Student: What are the two sequences?

Tutor: The target is an HTH araC/xylS-type domain-containing protein from the PVC group, possibly just one domain of it: MYYARRLIQGNKMKNILNVEYEKPDRMEAGNHTREPGLGGMGQHAAVLAQLVEHLRNNPAHFFTRDDLAEKADMSPAHFSRACKSVLGLSPRQLMAGVKKNHACNLLRRPQLSVKQVSVECGFDSQNHFSAWFKNQTGQSPSAFRKSVSELMNQ

The starting design is a 93-residue minibinder with two helices: GEEEEEEEEEEEEEEEIEKEIESIYVEFKIDFLILQAKLQKIFKELKRARKSGNKSKMRRVLREAKRVYEEMEKAFRNFVKELERILEERERR

Predicted structure:
Amino acid sequence: MYYARRLIQGNKMKNILNVEYEKPDRMEAGNHTREPGLGGMGQHAAVLAQLVEHLRNNPAHFFTRDDLAEKADMSPAHFSRACKSVLGLSPRQLMAGVKKNHACNLLRRPQLSVKQVSVECGFDSQNHFSAWFKNQTGQSPSAFRKSVSELMNQ
Amino acid sequence: GEEEEEEEEEEEEEEEIEKEIESIYVEFKIDFLILQAKLQKIFKELKRARKSGNKSKMRRVLREAKRVYEEMEKAFRNFVKELERILEERERR
């Protein structure tokens, strides 16, 4: 209890609230009034959203930073800065995060085995998937599934 | 000793919880980015509909905007629900 409350009260929760509070104004302003040559956050956010959609449509593929930078028409260094600026994530964290979200969605389906989920996420071994998933989420796939199942039965 | 092992075990458990919270925060940020892009698209369509004077299209665009705001509300509720799940799991150890 105290540990989770401490983490929630930290900078992560404040960043979430700040982003939500400013999104409508920033999105409209970035859409119309910003000079394209200077790029603002709204243009980078739109490009990153398209990349996230591309990642979500290809959940089994392991992209590189260079793949995404090229698709965004940015240098790799510029792309890394854009990811940090908009999301606070490195390109690697972004790619892993999208794949992790896909894995979590599949794990909520009790009819899919952990092995089937690993294949859908592009892993050649359930053991590799499980280690990767725990590294990303703090829980094994089986522990995550059990936790979600218990919450849904409440 | 036993105290050192208990402190190390508590630090490992705290690190795992931090990863869980960071993971759901990342999930929320990615979902919100998608919703932001939908709003930008809606505002572009609103400008087009205003220019054309098409009242029917204006109503459709406004309904779409309402759906996106409802999706944003759901994203916040899901984020809170995931945090509650982490807290309940930790209490059971």

All structures and binding changes here are a computational model's predictions, not observations.

Student: Where does the binder sit?

Tutor: Its first helix sets I30, L33 and I34 against a nonpolar target surface that includes A49, V52, L87 and L94. Nearby, binder K19, E20 and E27 make polar contacts with target N135, T137 and K100. The second helix reaches the target's C-terminal region through residues such as R85.

Student: What does round 1, E10->R/Y25->D/Q36->V/R90->A, do?

Tutor: It is predicted to be neutral. Binder Y25 gives up its contact with target I16, while the other positions had little or no contact to lose. The starting design remains the parent sequence, on which the next edits are made.

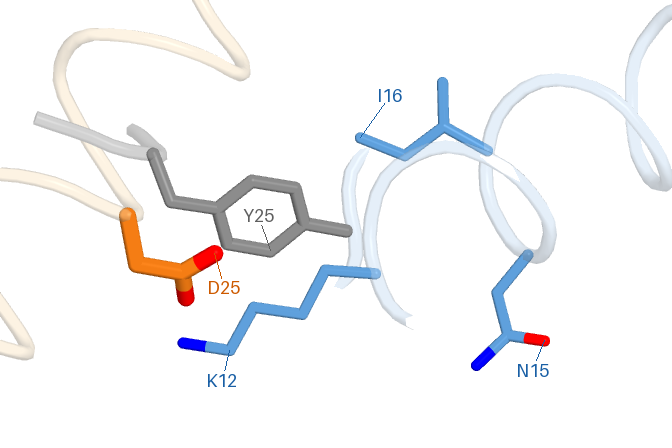
Y25->D near target K12, N15 and I16, with the old side chain gray, the new one orange and target residues blue. In every panel, a dashed line is a polar contact in that particular model; only those that persist from model to model count as bonds in the text.

Student: And round 2, K47->W?

Tutor: Predicted affinity is essentially unchanged. Neither side chain at this first-helix position holds a lasting target contact, so the edit is dropped.

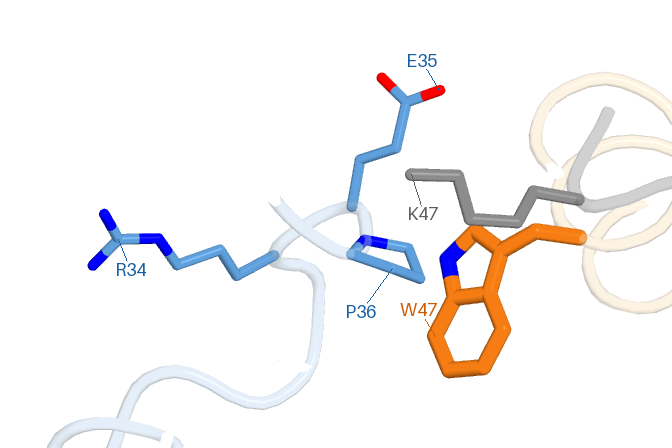
K47->W with target R34, E35 and P36, the old binder overlaid on the new pose.

Student: Round 3 is K44->I/R85->S.

Tutor: The pair is predicted to be tolerated but is not kept. Position 44 stays unengaged. The short serine at 85 retains target L151 but loses arginine's hydrogen bonds to Q139 and S147, which suggests they are dispensable.

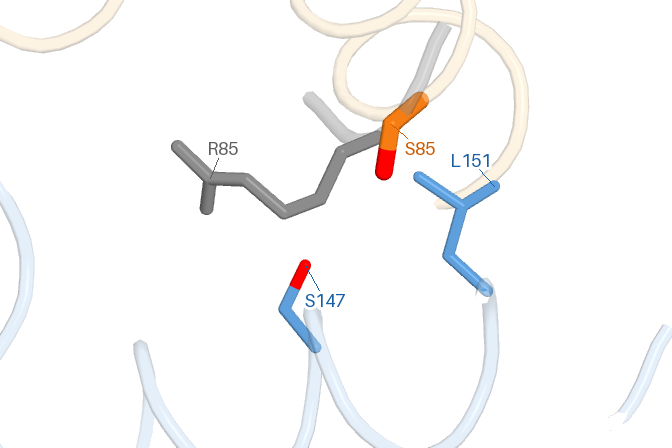
R85->S with target S147 and L151, the old binder overlaid on the new pose.

Student: What about K29->N/L35->S/E82->M/R90->L in round 4?

Tutor: That brings a large predicted loss, and the binder can no longer be placed reliably. Binder K29 had hydrogen-bonded to the backbone of target L87, and binder E82 had paired with target R108. Asparagine and serine also favor helices less than the residues they replace, but no single cause can be identified.

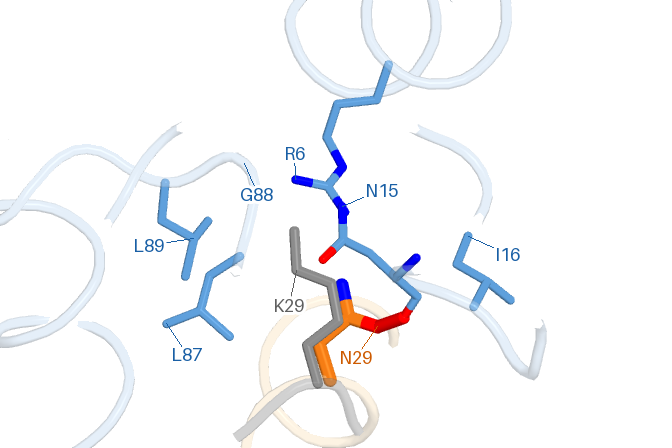
K29->N near target I16, L87, G88 and L89.

Student: Round 5 tries E22->G/R92->H.

Tutor: It ranks about level, so the parent sequence stays. Binder E22 had no stable contact, and the salt bridge from binder R92 to target E150 disappears at little apparent cost.

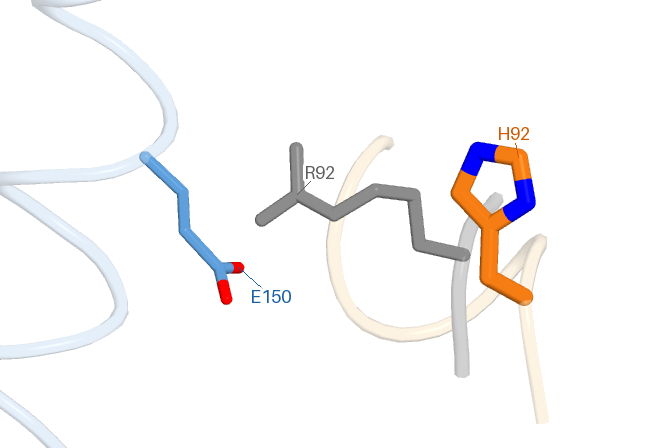
R92->H beside target E150.

Student: How does E20->Q fare in round 6?

Tutor: Predicted affinity rises, and this becomes the parent sequence. Glutamine keeps the backbone hydrogen bond to target T137 and still rests against Q139, though the hydrogen bond to Q139 and the G138 contact go. Those changes don't explain the gain. Removing a charge from a glutamate-rich stretch may help, as may the binder's altered placement.

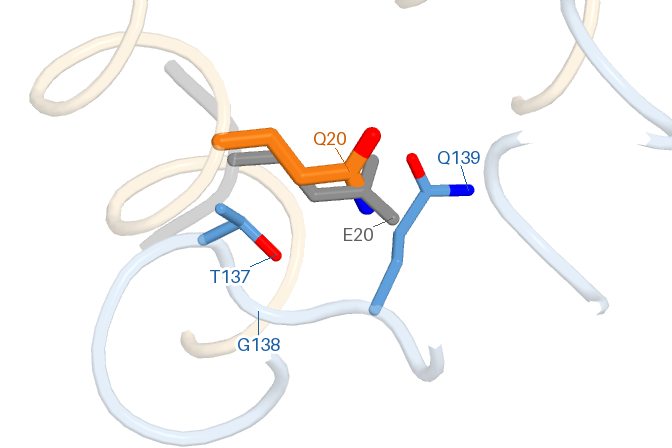
E20->Q beside target T137, G138 and Q139.

Student: Round 7 combines K29->A/K81->R/E82->D/E89->S.

Tutor: The set is predicted to be neutral and is left behind. The second-helix positions let go of target L151, R108 and S147. Alanine at 29 loses the hydrogen bond to target L87's backbone, but binder Y25 now makes one, perhaps compensating. So losing the K29 and E82 bonds need not by itself explain round 4.

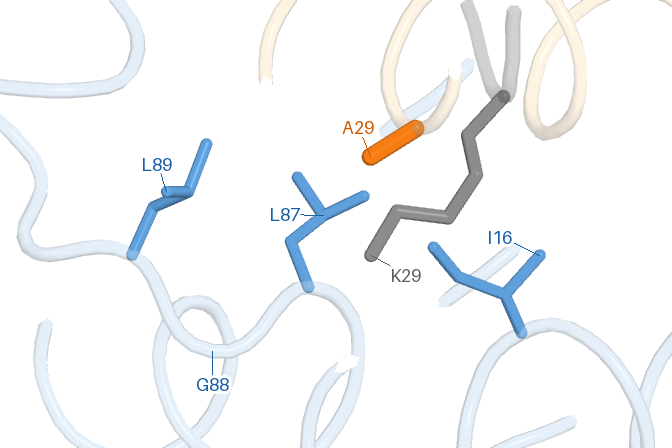
K29->A near target I16, L87, G88 and L89.

Student: And K19->D/D31->S in round 8?

Tutor: Predicted affinity falls sharply, with no dependable binding arrangement. Binder K19 had lain against target G138, and binder D31 had formed a salt bridge with target R56. Reversing one charge or removing the other could be responsible.

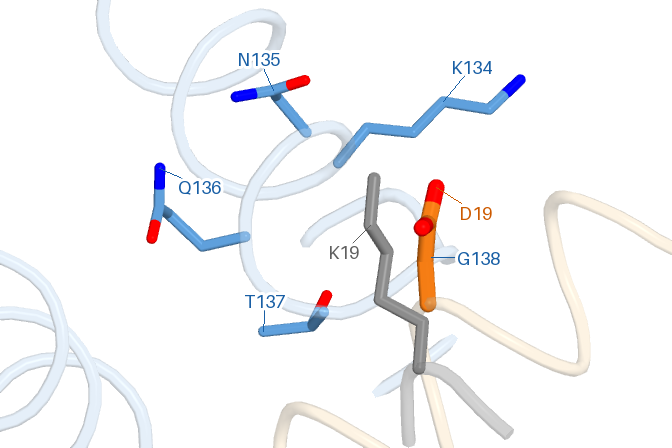
K19->D near target K134, N135, T137 and G138.

Student: Round 9 is I30->D/R90->W.

Tutor: It is predicted to be severely damaging, leaving the binder's position uncertain. Binder I30 had nestled against target L94, G97 and V98, whereas R90 only grazed target R6. Burying a charge in that nonpolar patch is the likelier cause, though it isn't isolated.

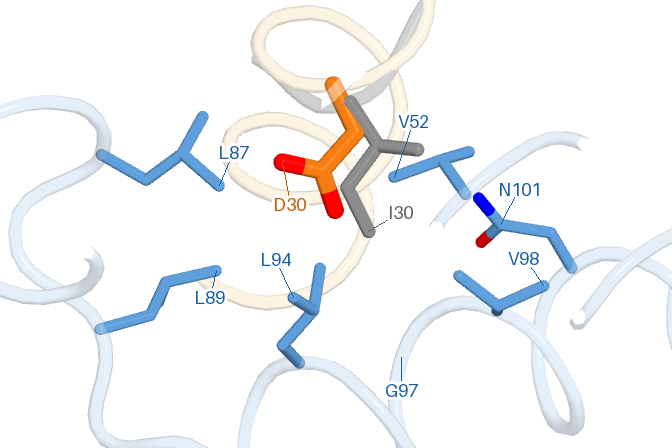
I30->D near target V52, L94, G97 and V98, the variant overlaid on the earlier pose.

Student: What happens with K47->W/F76->H in round 10?

Tutor: There is a predicted gain, and both edits enter the parent sequence. Neither position was engaged before. Now W47 lies along the target loop at H32, R34, E35 and P36, hydrogen-bonding to the backbone of H32 and R34, while H76 meets target M13. Binder F43 also gains target E22, M27 and P36. Tryptophan's broad ring and NH plausibly suit an exposed loop, but it was neutral in round 2, so its value seems to depend on H76, Q20 or both.

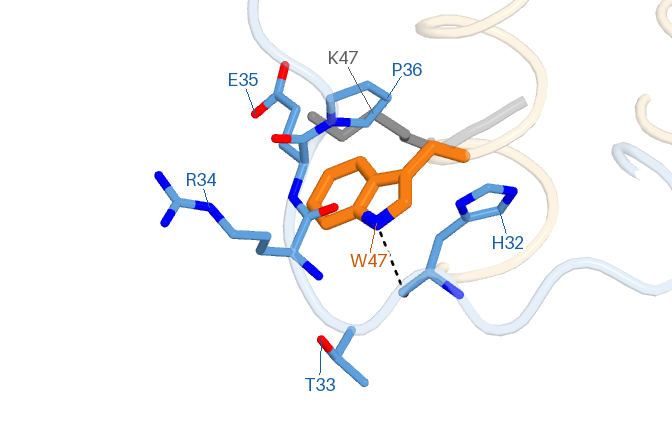
K47->W along target H32 to P36, the old binder overlaid on the new pose.

Student: Round 11 tries A37->V/K66->N.

Tutor: Predicted affinity holds steady, and neither is kept. Valine at 37 reaches further, to target A45, A46 and A49, but position 66 loses target P24 and its salt bridge with E28. The effects may cancel.

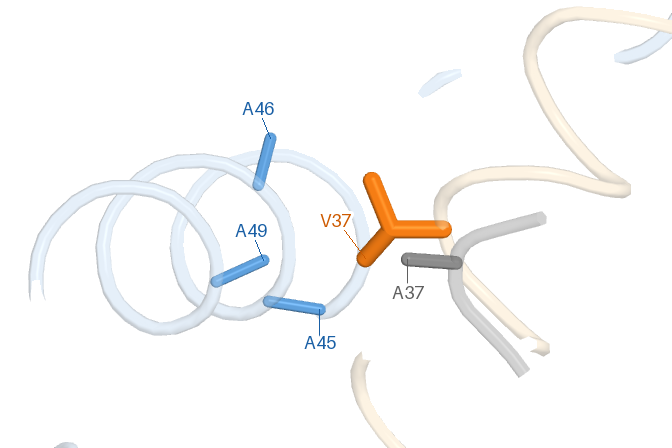
A37->V against target A45, A46 and A49.

Student: And round 12, Y25->L/K66->L/L83->W/R90->F?

Tutor: It ranks lower. Position 25 moves from target L7 to I16 and L17, while 66, 83 and 90 lose their partners, including target E28, I8 and M1. Binder F43 also loses part of its hold. Tryptophan may be too bulky at 83, but the edits can't be separated.

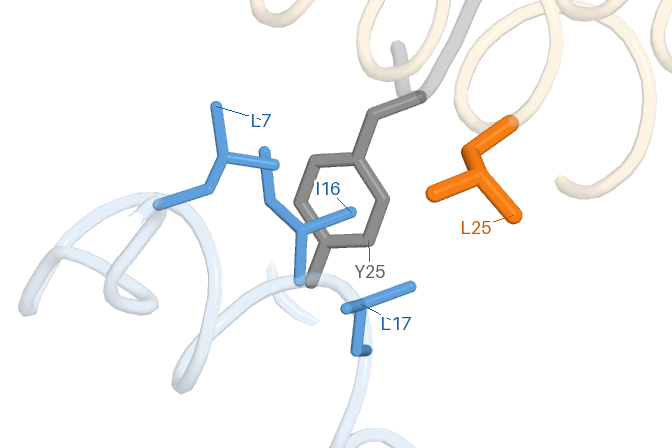
Y25->L near target L7, I16 and L17.

Student: What does Q40->M do in round 13?

Tutor: It is predicted to be neutral, so Q40 stays. Methionine trades contact with target L38 for glancing ones with G37, G42 and A46, apparently finding no pocket to fill.

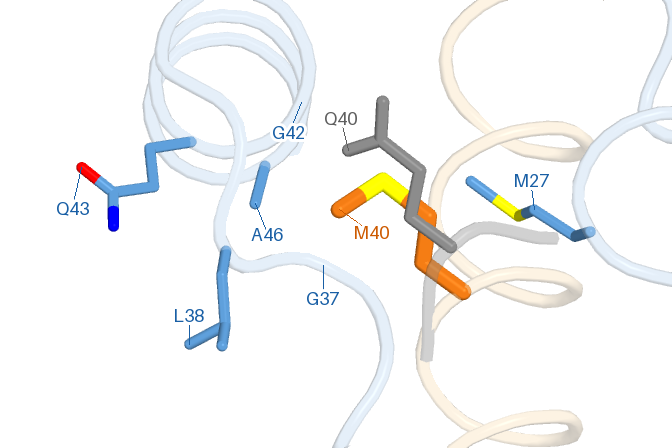
Q40->M near target G37, L38, G42 and A46.

Student: Round 14 is Y69->Q/M72->Q.

Tutor: These are predicted to be tolerated, without displacing the parent sequence. Position 69 keeps target P24 but loses its hydrogen bonds to the backbone of E22 and K23, and 72 leaves target Y21. Neither original side chain appears essential.

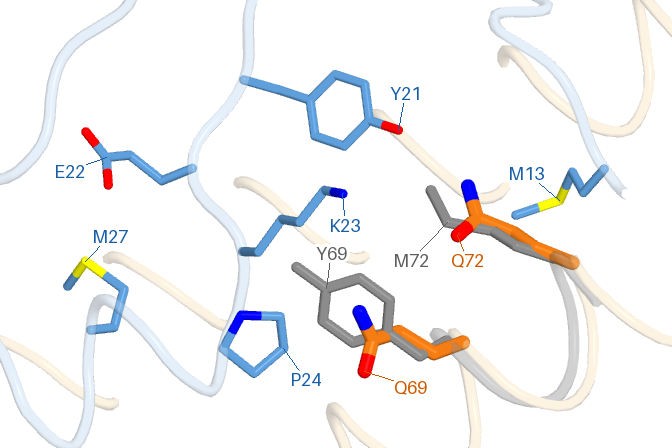
Y69->Q/M72->Q near target M13, Y21, E22, K23 and P24.

Student: How about I21->L/L39->I/E73->A/H76->Y in round 15?

Tutor: Predicted affinity falls. Position 73 remains unengaged, while 21, 39 and 76 lose target A4, Y21 and M13 respectively. Leucine and isoleucine differ only in branching, so shape may matter here, though the tyrosine could equally be at fault.

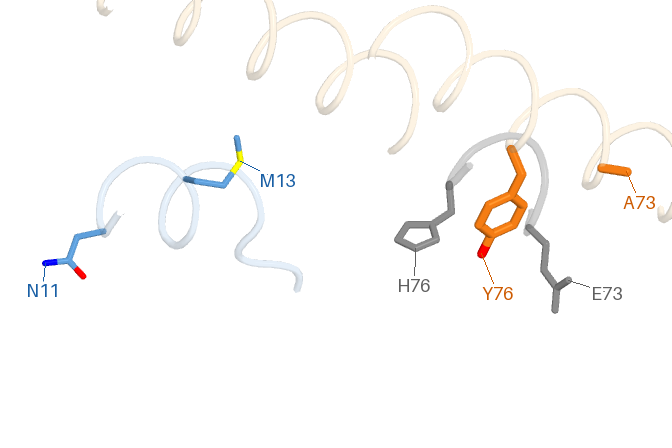
H76->Y/E73->A near target N11 and M13.

Student: Round 16 makes E16->Q/E73->D/H76->D/R90->S.

Tutor: That is predicted to be deleterious. Binder position 16 loses its salt bridge with target K134, 76 loses target M13, and 90 loses target M1. Both replacements of H76 accompany a loss, hinting that histidine fits best, but each comes with other edits.

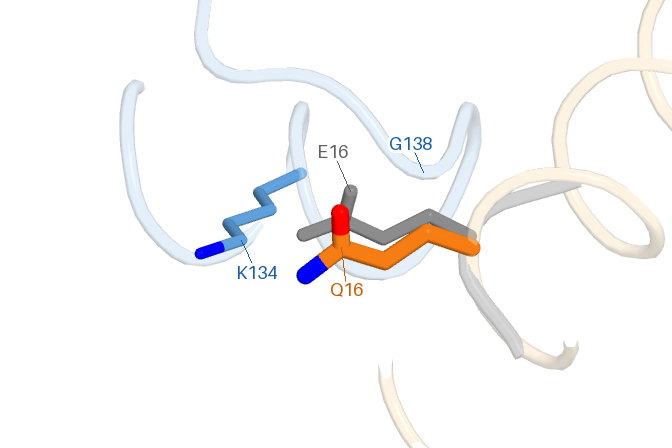
E16->Q beside target K134 and G138.

Student: And Q36->V/L46->Y/Y69->S/L83->I in round 17?

Tutor: The set is predicted to be beneficial and becomes the parent sequence. V36 keeps target Y21, Y46 adds target E28 to M27, and I83 adds target A4 to I8. S69 retains P24 without tyrosine's hydrogen bonds. Binder L39 also gains target M27. Broader packing may account for the gain, though no edit can take sole credit.

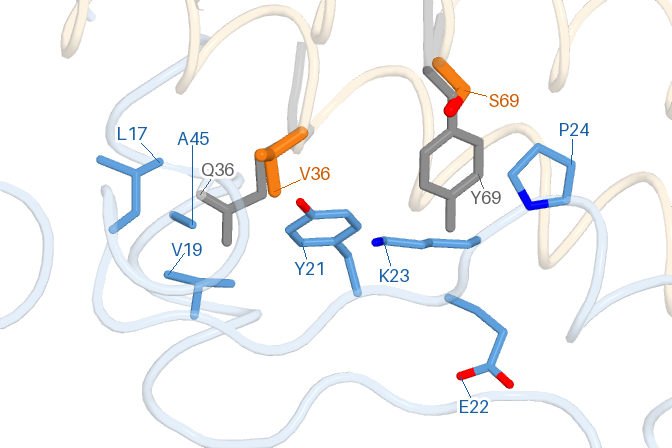
Y69->S/Q36->V near target Y21, E22, K23 and P24.

Student: Round 18 is K19->N/F32->P.

Tutor: It ranks far lower, with no trustworthy placement. Binder K19 had hydrogen-bonded to target N135, and F32 had covered target M13, I16, L17 and Y21. Proline removes that ring and probably disrupts the helix, although replacing K19 also featured in round 8's collapse.

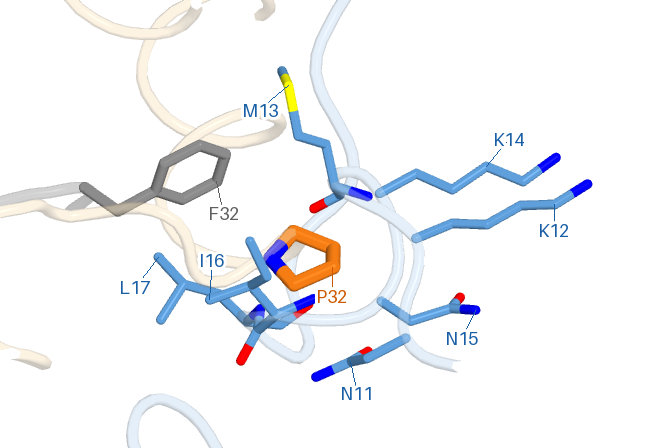
F32->P near target M13, I16 and L17, the variant overlaid on the earlier pose.

Student: Which design is best overall?

Tutor: The round 17 design, carrying E20->Q/Q36->V/L46->Y/K47->W/Y69->S/F76->H/L83->I. It ranks far higher than the start, with a confidently predicted interface: GEEEEEEEEEEEEEEEIEKQIESIYVEFKIDFLILVAKLQKIFKEYWRARKSGNKSKMRRVLREAKRVSEEMEKAHRNFVKEIERILEERERR

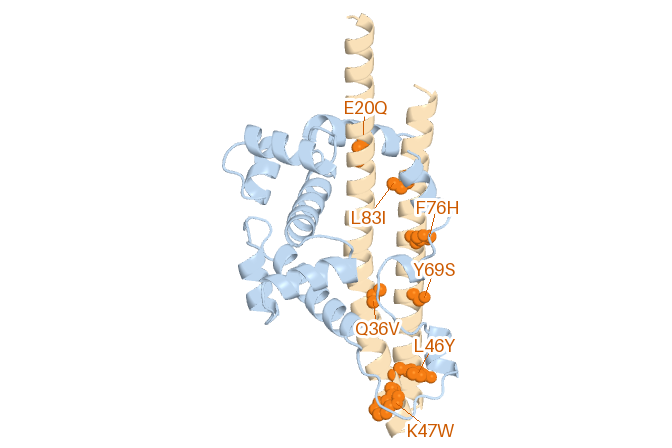
The final complex, with the target pale blue, the binder pale orange and side chains that differ from the start as orange spheres.

Student: So what does this target want from a binder?

Tutor: The predictions favor an intact first helix with nonpolar I30, L33 and I34 against the target surface around A49, V52 and L94, and aromatic F32 over target M13 to Y21. They favor extending that face with aromatics at 43, 46 and 47, toward target M27, E28 and the H32 to P36 loop, supported by H76 at target M13 and a medium-sized aliphatic at 83 near target I8.

Among polar binder positions, they favor glutamine at 20 and, less certainly, keeping E16, K19 and D31 opposite target K134, N135 and R56. Contacts with the target's C-terminal region look expendable. On evidence from combined edits, they disfavor charge at 30, proline within the helix and great bulk at 83.